# Tuning a minibinder against CheD, one substitution at a time

The target is the probable chemoreceptor glutamine deamidase CheD from an Omnitrophica bacterium.

Target sequence: MKGQLQFYRCFVHAGHVVFSDKPSLALSVCGNGVVVTIWDRARRFGGMAHCIFPKSGPRQRRTNYHADVAIPLLVRQFISSSSRINHLEAQVFGGGSLRGVSEKRAARTLKAVRHILRRMRISVVSEDVGGAVGRKIIFNTFSGDTVVYKTKKVRLTDWAPEYLTG

Starting binder sequence: MSRRERKRRIRELLEELFDIVFAAPPFSEKEARKVLKKLNKVKEKLEKLAPGLEVRIRLMRNKGGLYYIVIVFTESDEE

The two are predicted to dock like this:
């Protein structure tokens, strides 16, 4: 009996923040950017943010590319849906040193992400960061299950994008 | 096996792995161990077809006692 539940699928580009209270697969590809997943273990809601800059400066336009904008925005969506902070579990991926991109920015972005999550008292339960690799991430917002594919060649269509996106 | 056939088979194994891990979430250690066993069988097939591909499967336990899985694939440059 084939009652396949079809998950909503969303690709989370740099500067995007996605929250879902429905079973979804959130996908992202990052090099030196940092991808943060947040999962409410009690409600089974999940979301993902993809940042490429640490903090917005005082004279800079505040955008979701900055960790200090994107992460609070994502957390607010959980809170607006009645999640409790102590039920949220975060994972952190990315911050790699790919050819032709500043290692310093990747490291500073990762540091900012960790700092913001700690300040918001959100537990980081898993990390896969750094190295001369890119990462393709698939996060199940309902179950918390995560797949990370690390490769030097990271493209949107590699491996399973067609399978996952249709 | 041709290069095209190998890529197709790898894609099929990845789909099988995704179907296993993203089906119903395990609620108990016993259920999680069954899922892990199925995943390890697919992992063996993948690593034989793609010897430059390492598959690590981590069984995680949240503070509420629920189990979930993190899978990390790593490609080797030299293989």
């Amino acid at each position: 009996m084939k009652g396949q539940l079809q998950f909503y699928r969303c690709f989370v580009h740099a500067g995007h923040v996605v929250f879902s209270d429905k079973p979804s697969l959130a996908l992202s590809v990052c090099g030196n950017g940092v991808v943060v997943t947040i999962w409410d273990r009690a409600r089974r809601f999940g979301g993902m943010a993809h940042c490429i800059f640490p903090k917005s400066g005082p004279r800079q336009r505040r955008t979701n590319y900055h960790a200090d904008v994107a992460i609070p925005l994502l957390v607010r969506q959980f809170i607006s849906s009645s999640s409790r902070i102590n039920h949220l579990e975060a994972q952190v991926f990315g911050g790699g040193s790919l050819r032709g991109v500043s290692e310093k920015r990747a490291a500073r972005t990762l540091k900012a992400v960790r700092h913001i999550l700690r300040r918001m008292r959100i537990s980081v339960v898993s990390e896969d960061v750094g190295g001369a690799v890119g990462r393709k991430i698939i996060f199940n917002t309902f179950s918390g299950d995560t797949v990370v594919y690390k490769t030097k060649k990271v493209r949107l269509t590699d491996w399973a994008p067609e399978y996952l996106t249709g | 096996m041709s290069r095209r056939e190998r890529k197709r088979r790898i894609r099929e194994l990845l789909e099988e792995l995704f179907d296993i891990v993203f089906a119903a979430p395990p609620f108990s250690e016993k259920e999680a161990r069954k899922v892990l066993k199925k995943l390890n069988k697919v992992k063996e097939k993948l690593e034989k077809l793609a010897p430059g591909l390492e598959v690590r499967i981590r069984l995680m336990r949240n503070k509420g006692g629920l189990y979930y899985i993190v899978i990390v694939f790593t490609e080797s440059d030299e293989e």

Every structure and outcome here is computed by a prediction model, and none is measured in an assay.

## Round 1: V72I

Q: Does V72I make the starting design, our first parent, a better or a worse binder?

A: Neither; predicted binding stays comparable. V72, on the binder's second strand, rests against the target's K150. Isoleucine keeps that contact and also reaches target D128, but binder R58 loses its hydrogen bond to target S126. The gain and loss may offset each other, and the parent keeps valine.

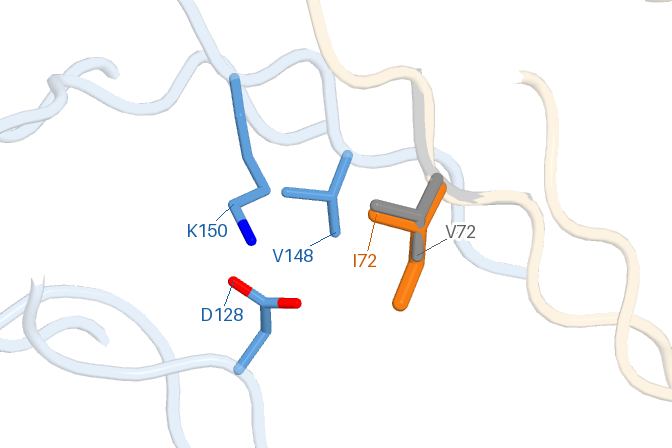
V72I, with the old side chain in gray, the new one in orange, and target D128, V148 and K150 in blue. Only one of the repeated predictions is pictured each time, with dashes for its possible hydrogen bonds; the text goes by what most predictions agree on, which may be fewer bonds.

## Round 2: I69Q

Q: In which direction does I69Q shift affinity for the target?

A: Downward; predicted affinity drops sharply. The backbone of binder I69, in the second strand, hydrogen-bonds to target D145 and T146. With glutamine, the binder can no longer be placed reliably. Glutamine has the same backbone groups, so the hydrophobic side chain may be what helps hold the strand in position. Isoleucine stays.

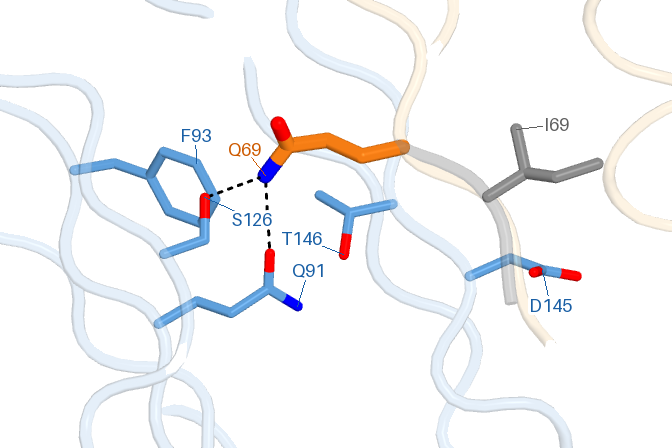
I69Q with target Q91, F93, S126, D145 and T146.

## Round 3: N62Y

Q: If the parent acquires N62Y, which way does binding move?

A: Probably nowhere; the prediction stays flat. N62, on the binder's first strand, lies against target R41. Tyrosine does too, and adds a hydrogen bond to that residue's backbone, while binder F18 loses contact with target I138. The new bond brings no net benefit, and the substitution is left behind.

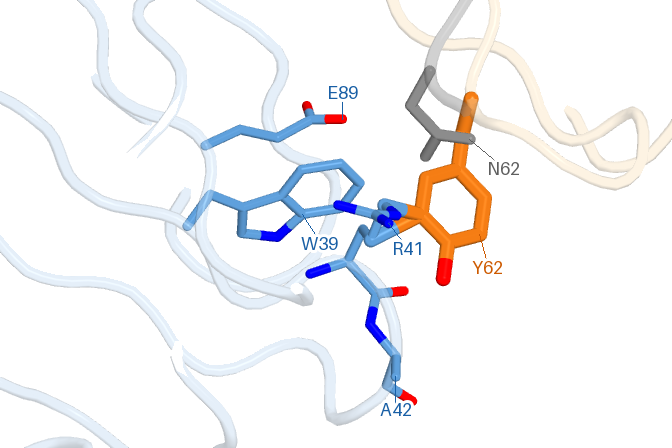
N62Y near target W39, R41, A42 and E89.

## Round 4: Y68K

Q: Is the binder better or worse with Y68K?

A: Neither; it is predicted to be comparable. Y68, on the binder's second strand, sits against target W39 and G144. Lysine's long side chain preserves both contacts and forms a salt bridge with target E89, although binder F18 parts from target I138. Pairing charges costs some of their interaction with water, which may limit the reward. The parent is unchanged.

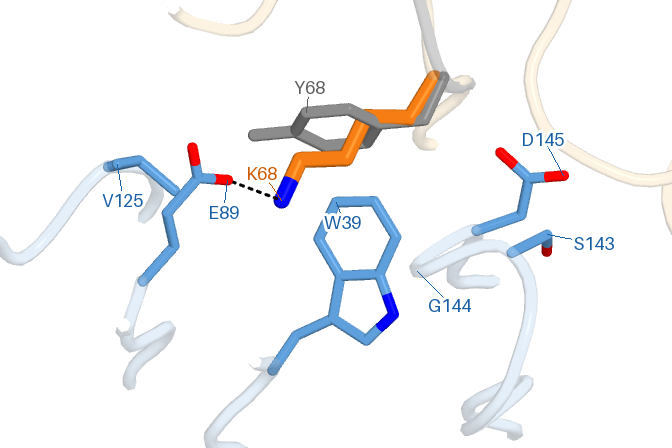
Y68K among target residues including W39, E89 and G144.

## Round 5: V70L

Q: Which way should affinity shift with V70L?

A: Upward; predicted affinity rises. V70, on the binder's second strand, only grazes target Q91 and T146. Leucine reaches one carbon farther and settles against T146, plausibly filling space that valine leaves open without adding a polar group in need of a partner. V70L joins the parent.

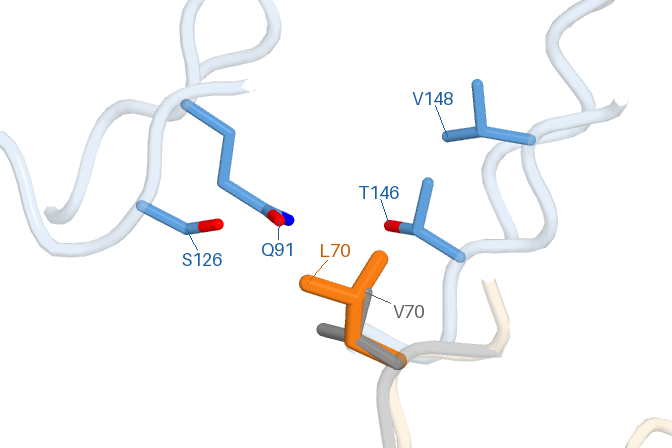
V70L with target Q91, S126, T146 and V148.

## Round 6: E75L

Q: Suppose the parent takes on E75L. Where does binding go?

A: Far downward, according to the prediction. E75, on the binder's second strand, lies against target Y149 and T151, hydrogen-bonds to T151, and pairs backbone to backbone with K150. The leucine variant has no dependable modelled placement. Leucine's side chain cannot hydrogen-bond, which suggests that polar character matters at this end of the strand. Glutamate stays.

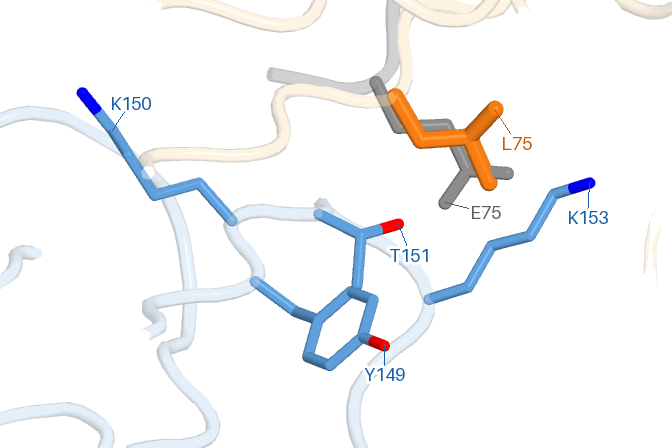
E75L beside target Y149, K150, T151 and K153.

## Round 7: K63Y

Q: Would you expect a better or a worse binder from K63Y?

A: A much worse one, as modelled. K63, in a binder loop, leans on target R41 and makes a hydrogen bond from its backbone to target E89. With tyrosine, the binding arrangement becomes uncertain. The loop may not accommodate a rigid ring, or may need a positive charge near E89; the contacts cannot settle which. Lysine is retained.

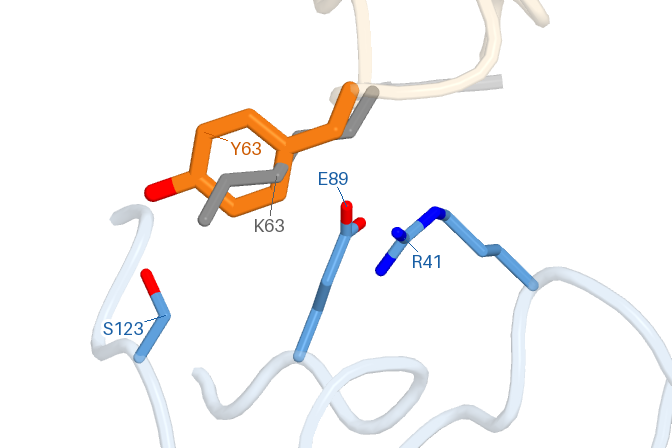
K63Y with target R41, E89 and S123.

## Round 8: I71Q

Q: What direction does affinity take with I71Q?

A: Downward; computed affinity falls a long way. Binder I71 sits mid-way along the second strand, pairing its backbone with target T146 and V148 and touching V147. No convincing complex emerges with glutamine. A branched hydrophobic residue favors strand geometry, and a flexible polar one probably supports this pairing less well. The substitution is dropped.

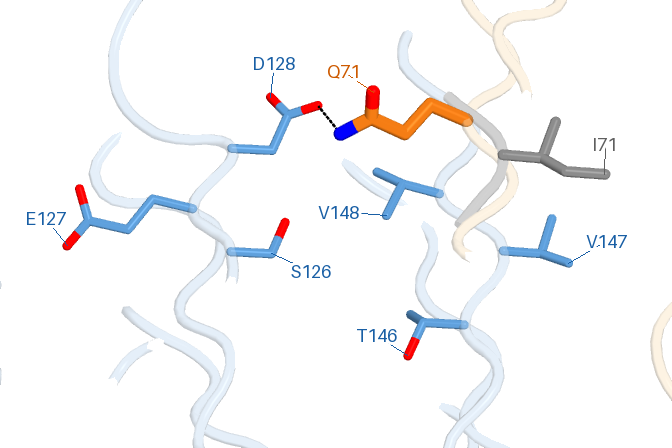
I71Q with target residues including T146, V147 and V148.

## Round 9: F73K

Q: If F73K enters the parent, which way does binding move?

A: Steeply downward, the model predicts. F73, on the binder's second strand, presses against target V147 and Y149 while its backbone pairs with V148 and K150. Lysine gives up these interactions and merely rests against K150.

The whole binder shifts. Its L53, K63 and Y68 lose their respective contacts with target Y149, R41 and W39, while its N62, G64 and Y67 find new ones with target E89, R44 and W39. A charge on this hydrophobic patch probably unseats the strand, and the parent is left as it is.

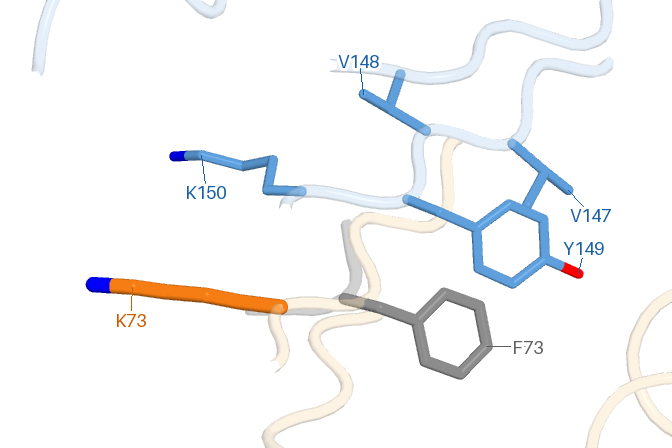
F73K alongside target V147, V148, Y149 and K150.

## Round 10: F73W

Q: Does F73W turn this into a better or a worse binder?

A: A far worse binder, by prediction. Tryptophan touches target V133 and K150, losing phenylalanine's packing with V147 and Y149 and its backbone pairing. Binder L53 also leaves target Y149, and binder Y68 lets go of target E89 and G144, though binder N62 now meets E89. The larger ring system may simply not fit where the strands meet. It is not adopted.

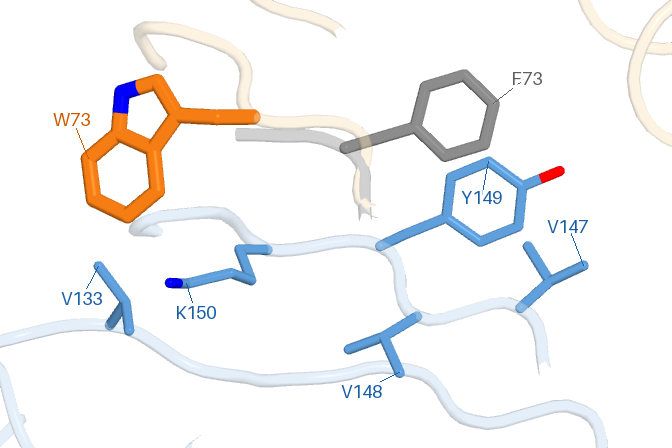
F73W with target V133 and V147 through K150.

## Round 11: Y68T

Q: In which direction does Y68T push affinity?

A: Upward; modelled affinity rises. In the current parent, Y68 contacts target W39 and G144 and hydrogen-bonds to E89. Threonine keeps the packing and gives up the bond. Together with Y68K, this suggests that engaging E89 from here is dispensable. The contacts do not explain the gain, though threonine's preference for strands may contribute. The parent now carries Y68T/V70L.

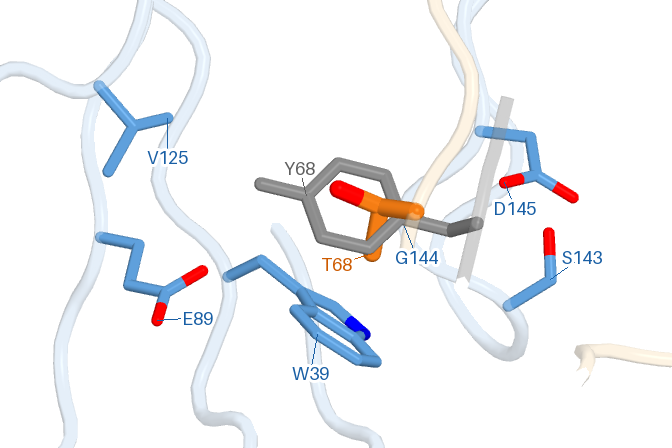
Y68T among target residues including W39, E89 and G144.

## Round 12: I71S

Q: Imagine the parent with I71S. Where does binding head?

A: Downward, by a wide predicted margin. Binder I71 still pairs with the backbone of target T146 and V148, but the serine variant cannot be positioned with any certainty. Both a small and a longer polar residue fare badly here, suggesting that these backbone bonds depend on hydrophobic support. Isoleucine remains.

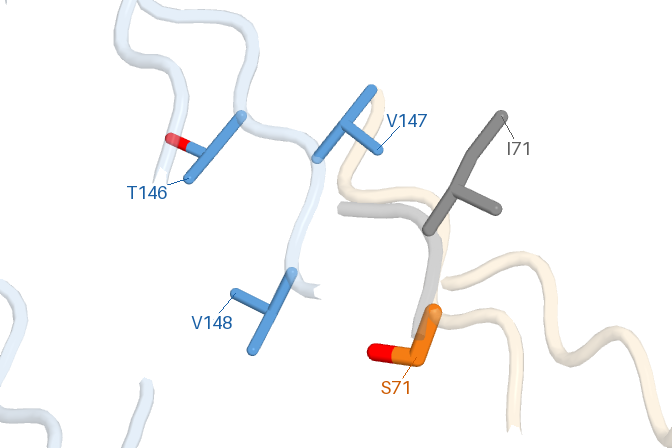
The I71S variant laid onto the parent's pose, with target T146, V147 and V148.

## Round 13: L66E

Q: Is a binder carrying L66E better or worse?

A: Neither; computed binding is about the same. L66, early in the binder's second strand, only brushes target R41 and R44. Glutamate forms a salt bridge with R44, while binder F18 loses contact with target Y163. The charges are complementary, but such a pair may be worth little if water can reach it. The parent keeps leucine.

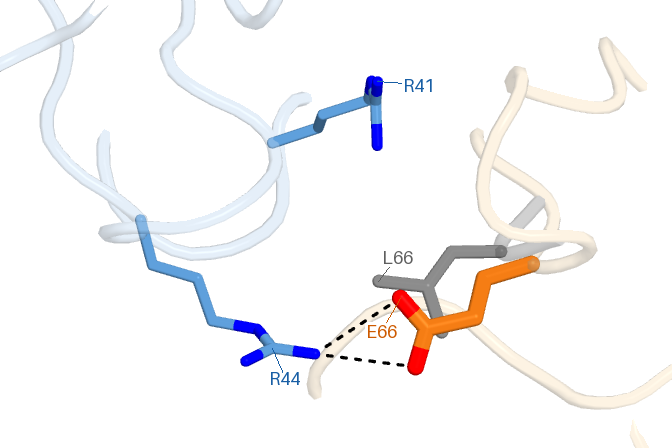
L66E near target R41 and R44.

## Round 14: M60E

Q: Which way does M60E shift affinity for CheD?

A: Downward; affinity is expected to drop. M60, on the binder's first strand, makes only glancing contact with target Q91, V125 and S126. Glutamate gains a hydrogen bond to S126, but that may not repay the cost of drawing a charged group partly out of water. Methionine stays.

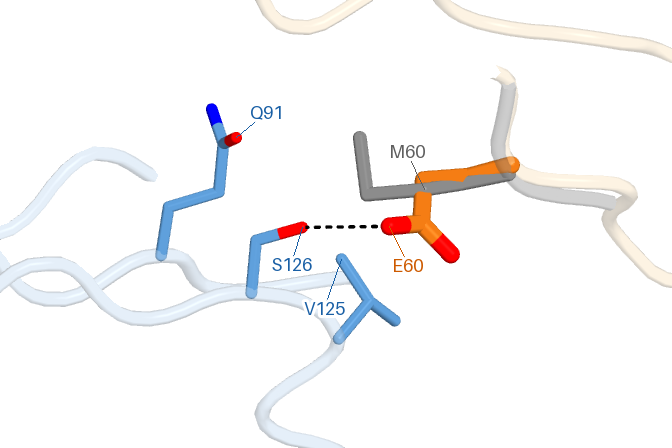
M60E with target Q91, V125 and S126.

## Round 15: E15G

Q: Were the parent to acquire E15G, how would binding move?

A: Probably not at all; the prediction is level. E15, on the binder's first helix, has no consistent contact with the target in this parent, and glycine only skims target Y163. Glycine tends to weaken helices, but no penalty is evident, and there is little interface here to lose. The substitution is not carried forward.

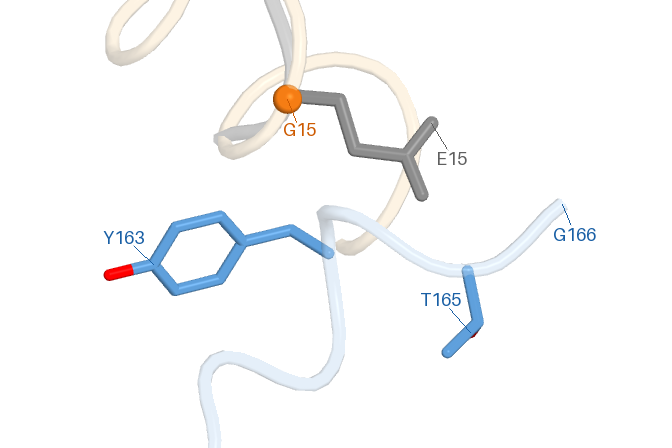
E15G near target Y163, T165 and G166.

## Round 16: I69Y

Q: Does I69Y give a better or a worse binder?

A: Neither; the two are comparable as modelled. Tyrosine preserves the binder's backbone hydrogen bonds to target D145 and T146 and adds packing against D145. Set beside I69Q, this suggests that the position accepts different shapes as long as they offer a substantial nonpolar surface. With no clear gain, the parent keeps isoleucine.

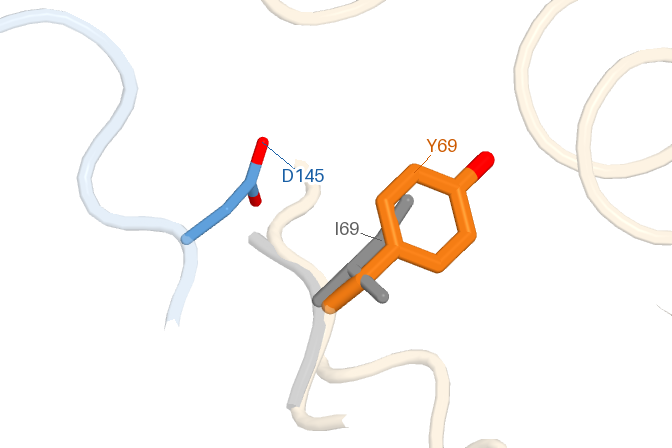
I69Y beside target D145.

## Round 17: E78Q

Q: What direction would you predict for affinity with E78Q?

A: Neither direction; predicted affinity is essentially unchanged. Binder E78 lies in a loop near the chain's end, where neither glutamate nor glutamine holds a lasting contact with the target. Its charge appears to matter little, and the parent stays the same.

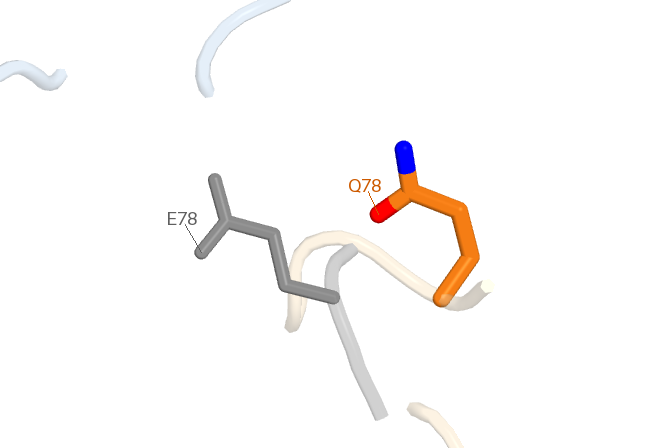
E78Q, with the old binder laid onto the new pose and no target residue close enough to draw.

## Round 18: F73I

Q: If the parent picks up F73I, which way does binding go?

A: Upward, the model predicts. Isoleucine keeps phenylalanine's backbone pairing with target V148 and K150 and its contact with Y149, though it no longer touches V147. Binder F18 also loses contact with target Y163, and binder E75 loses a hydrogen bond to target Y149.

Those losses do not account for an improvement. A compact, strand-favoring hydrophobic residue may let the paired backbones sit more comfortably, whereas lysine and tryptophan both disrupt them. F73I is kept.

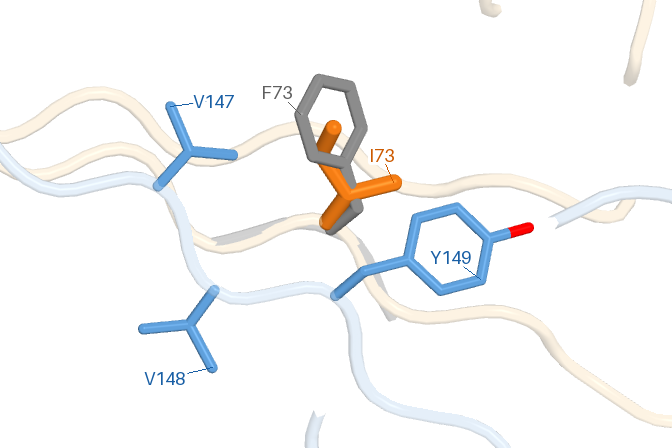
F73I with target V147, V148 and Y149.

## The resulting design: Y68T/V70L/F73I

The best design overall carries Y68T/V70L/F73I, all on the binder's second strand. It is predicted to bind far better than the starting design, and its interface is modelled with confidence.

Final binder sequence: MSRRERKRRIRELLEELFDIVFAAPPFSEKEARKVLKKLNKVKEKLEKLAPGLEVRIRLMRNKGGLYTILIVITESDEE

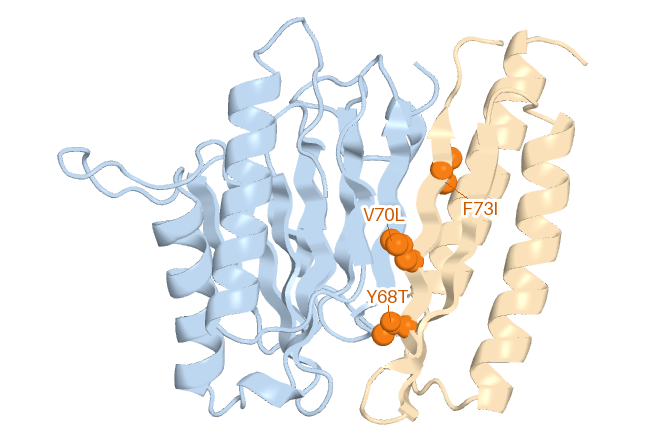
The whole final complex, with the target in pale blue, the binder in pale orange and the Y68T/V70L/F73I side chains as orange spheres.

## What CheD wants from a binder

The predictions favor a binder strand paired along target T146, V148 and K150 through the backbones of binder positions 69, 71, 73 and 75. They prefer isoleucine or tyrosine at 69, isoleucine at 71 and 73, and glutamate at 75, which hydrogen-bonds to target T151. On the same strand, they favor a small threonine at 68 against target W39 and G144, and leucine at 70, which in the final complex reaches target F93 and T146.

The binder's first helix supplies further hydrophobic contact, with F18 against target V147 and P161, and F22 on a patch that includes target L25, I138 and V147. Neither is substituted here, so their preferences remain untested.

The predictions argue against glutamine at binder position 69, polar residues at 71, charge or extra bulk at 73, leucine at 75, tyrosine in place of the loop's K63, and glutamate at 60. Added salt bridges and hydrogen bonds around the paired strands bring no predicted gain. What the predictions reward is keeping that pairing intact, with modestly sized, uncharged side chains at 68, 70 and 73.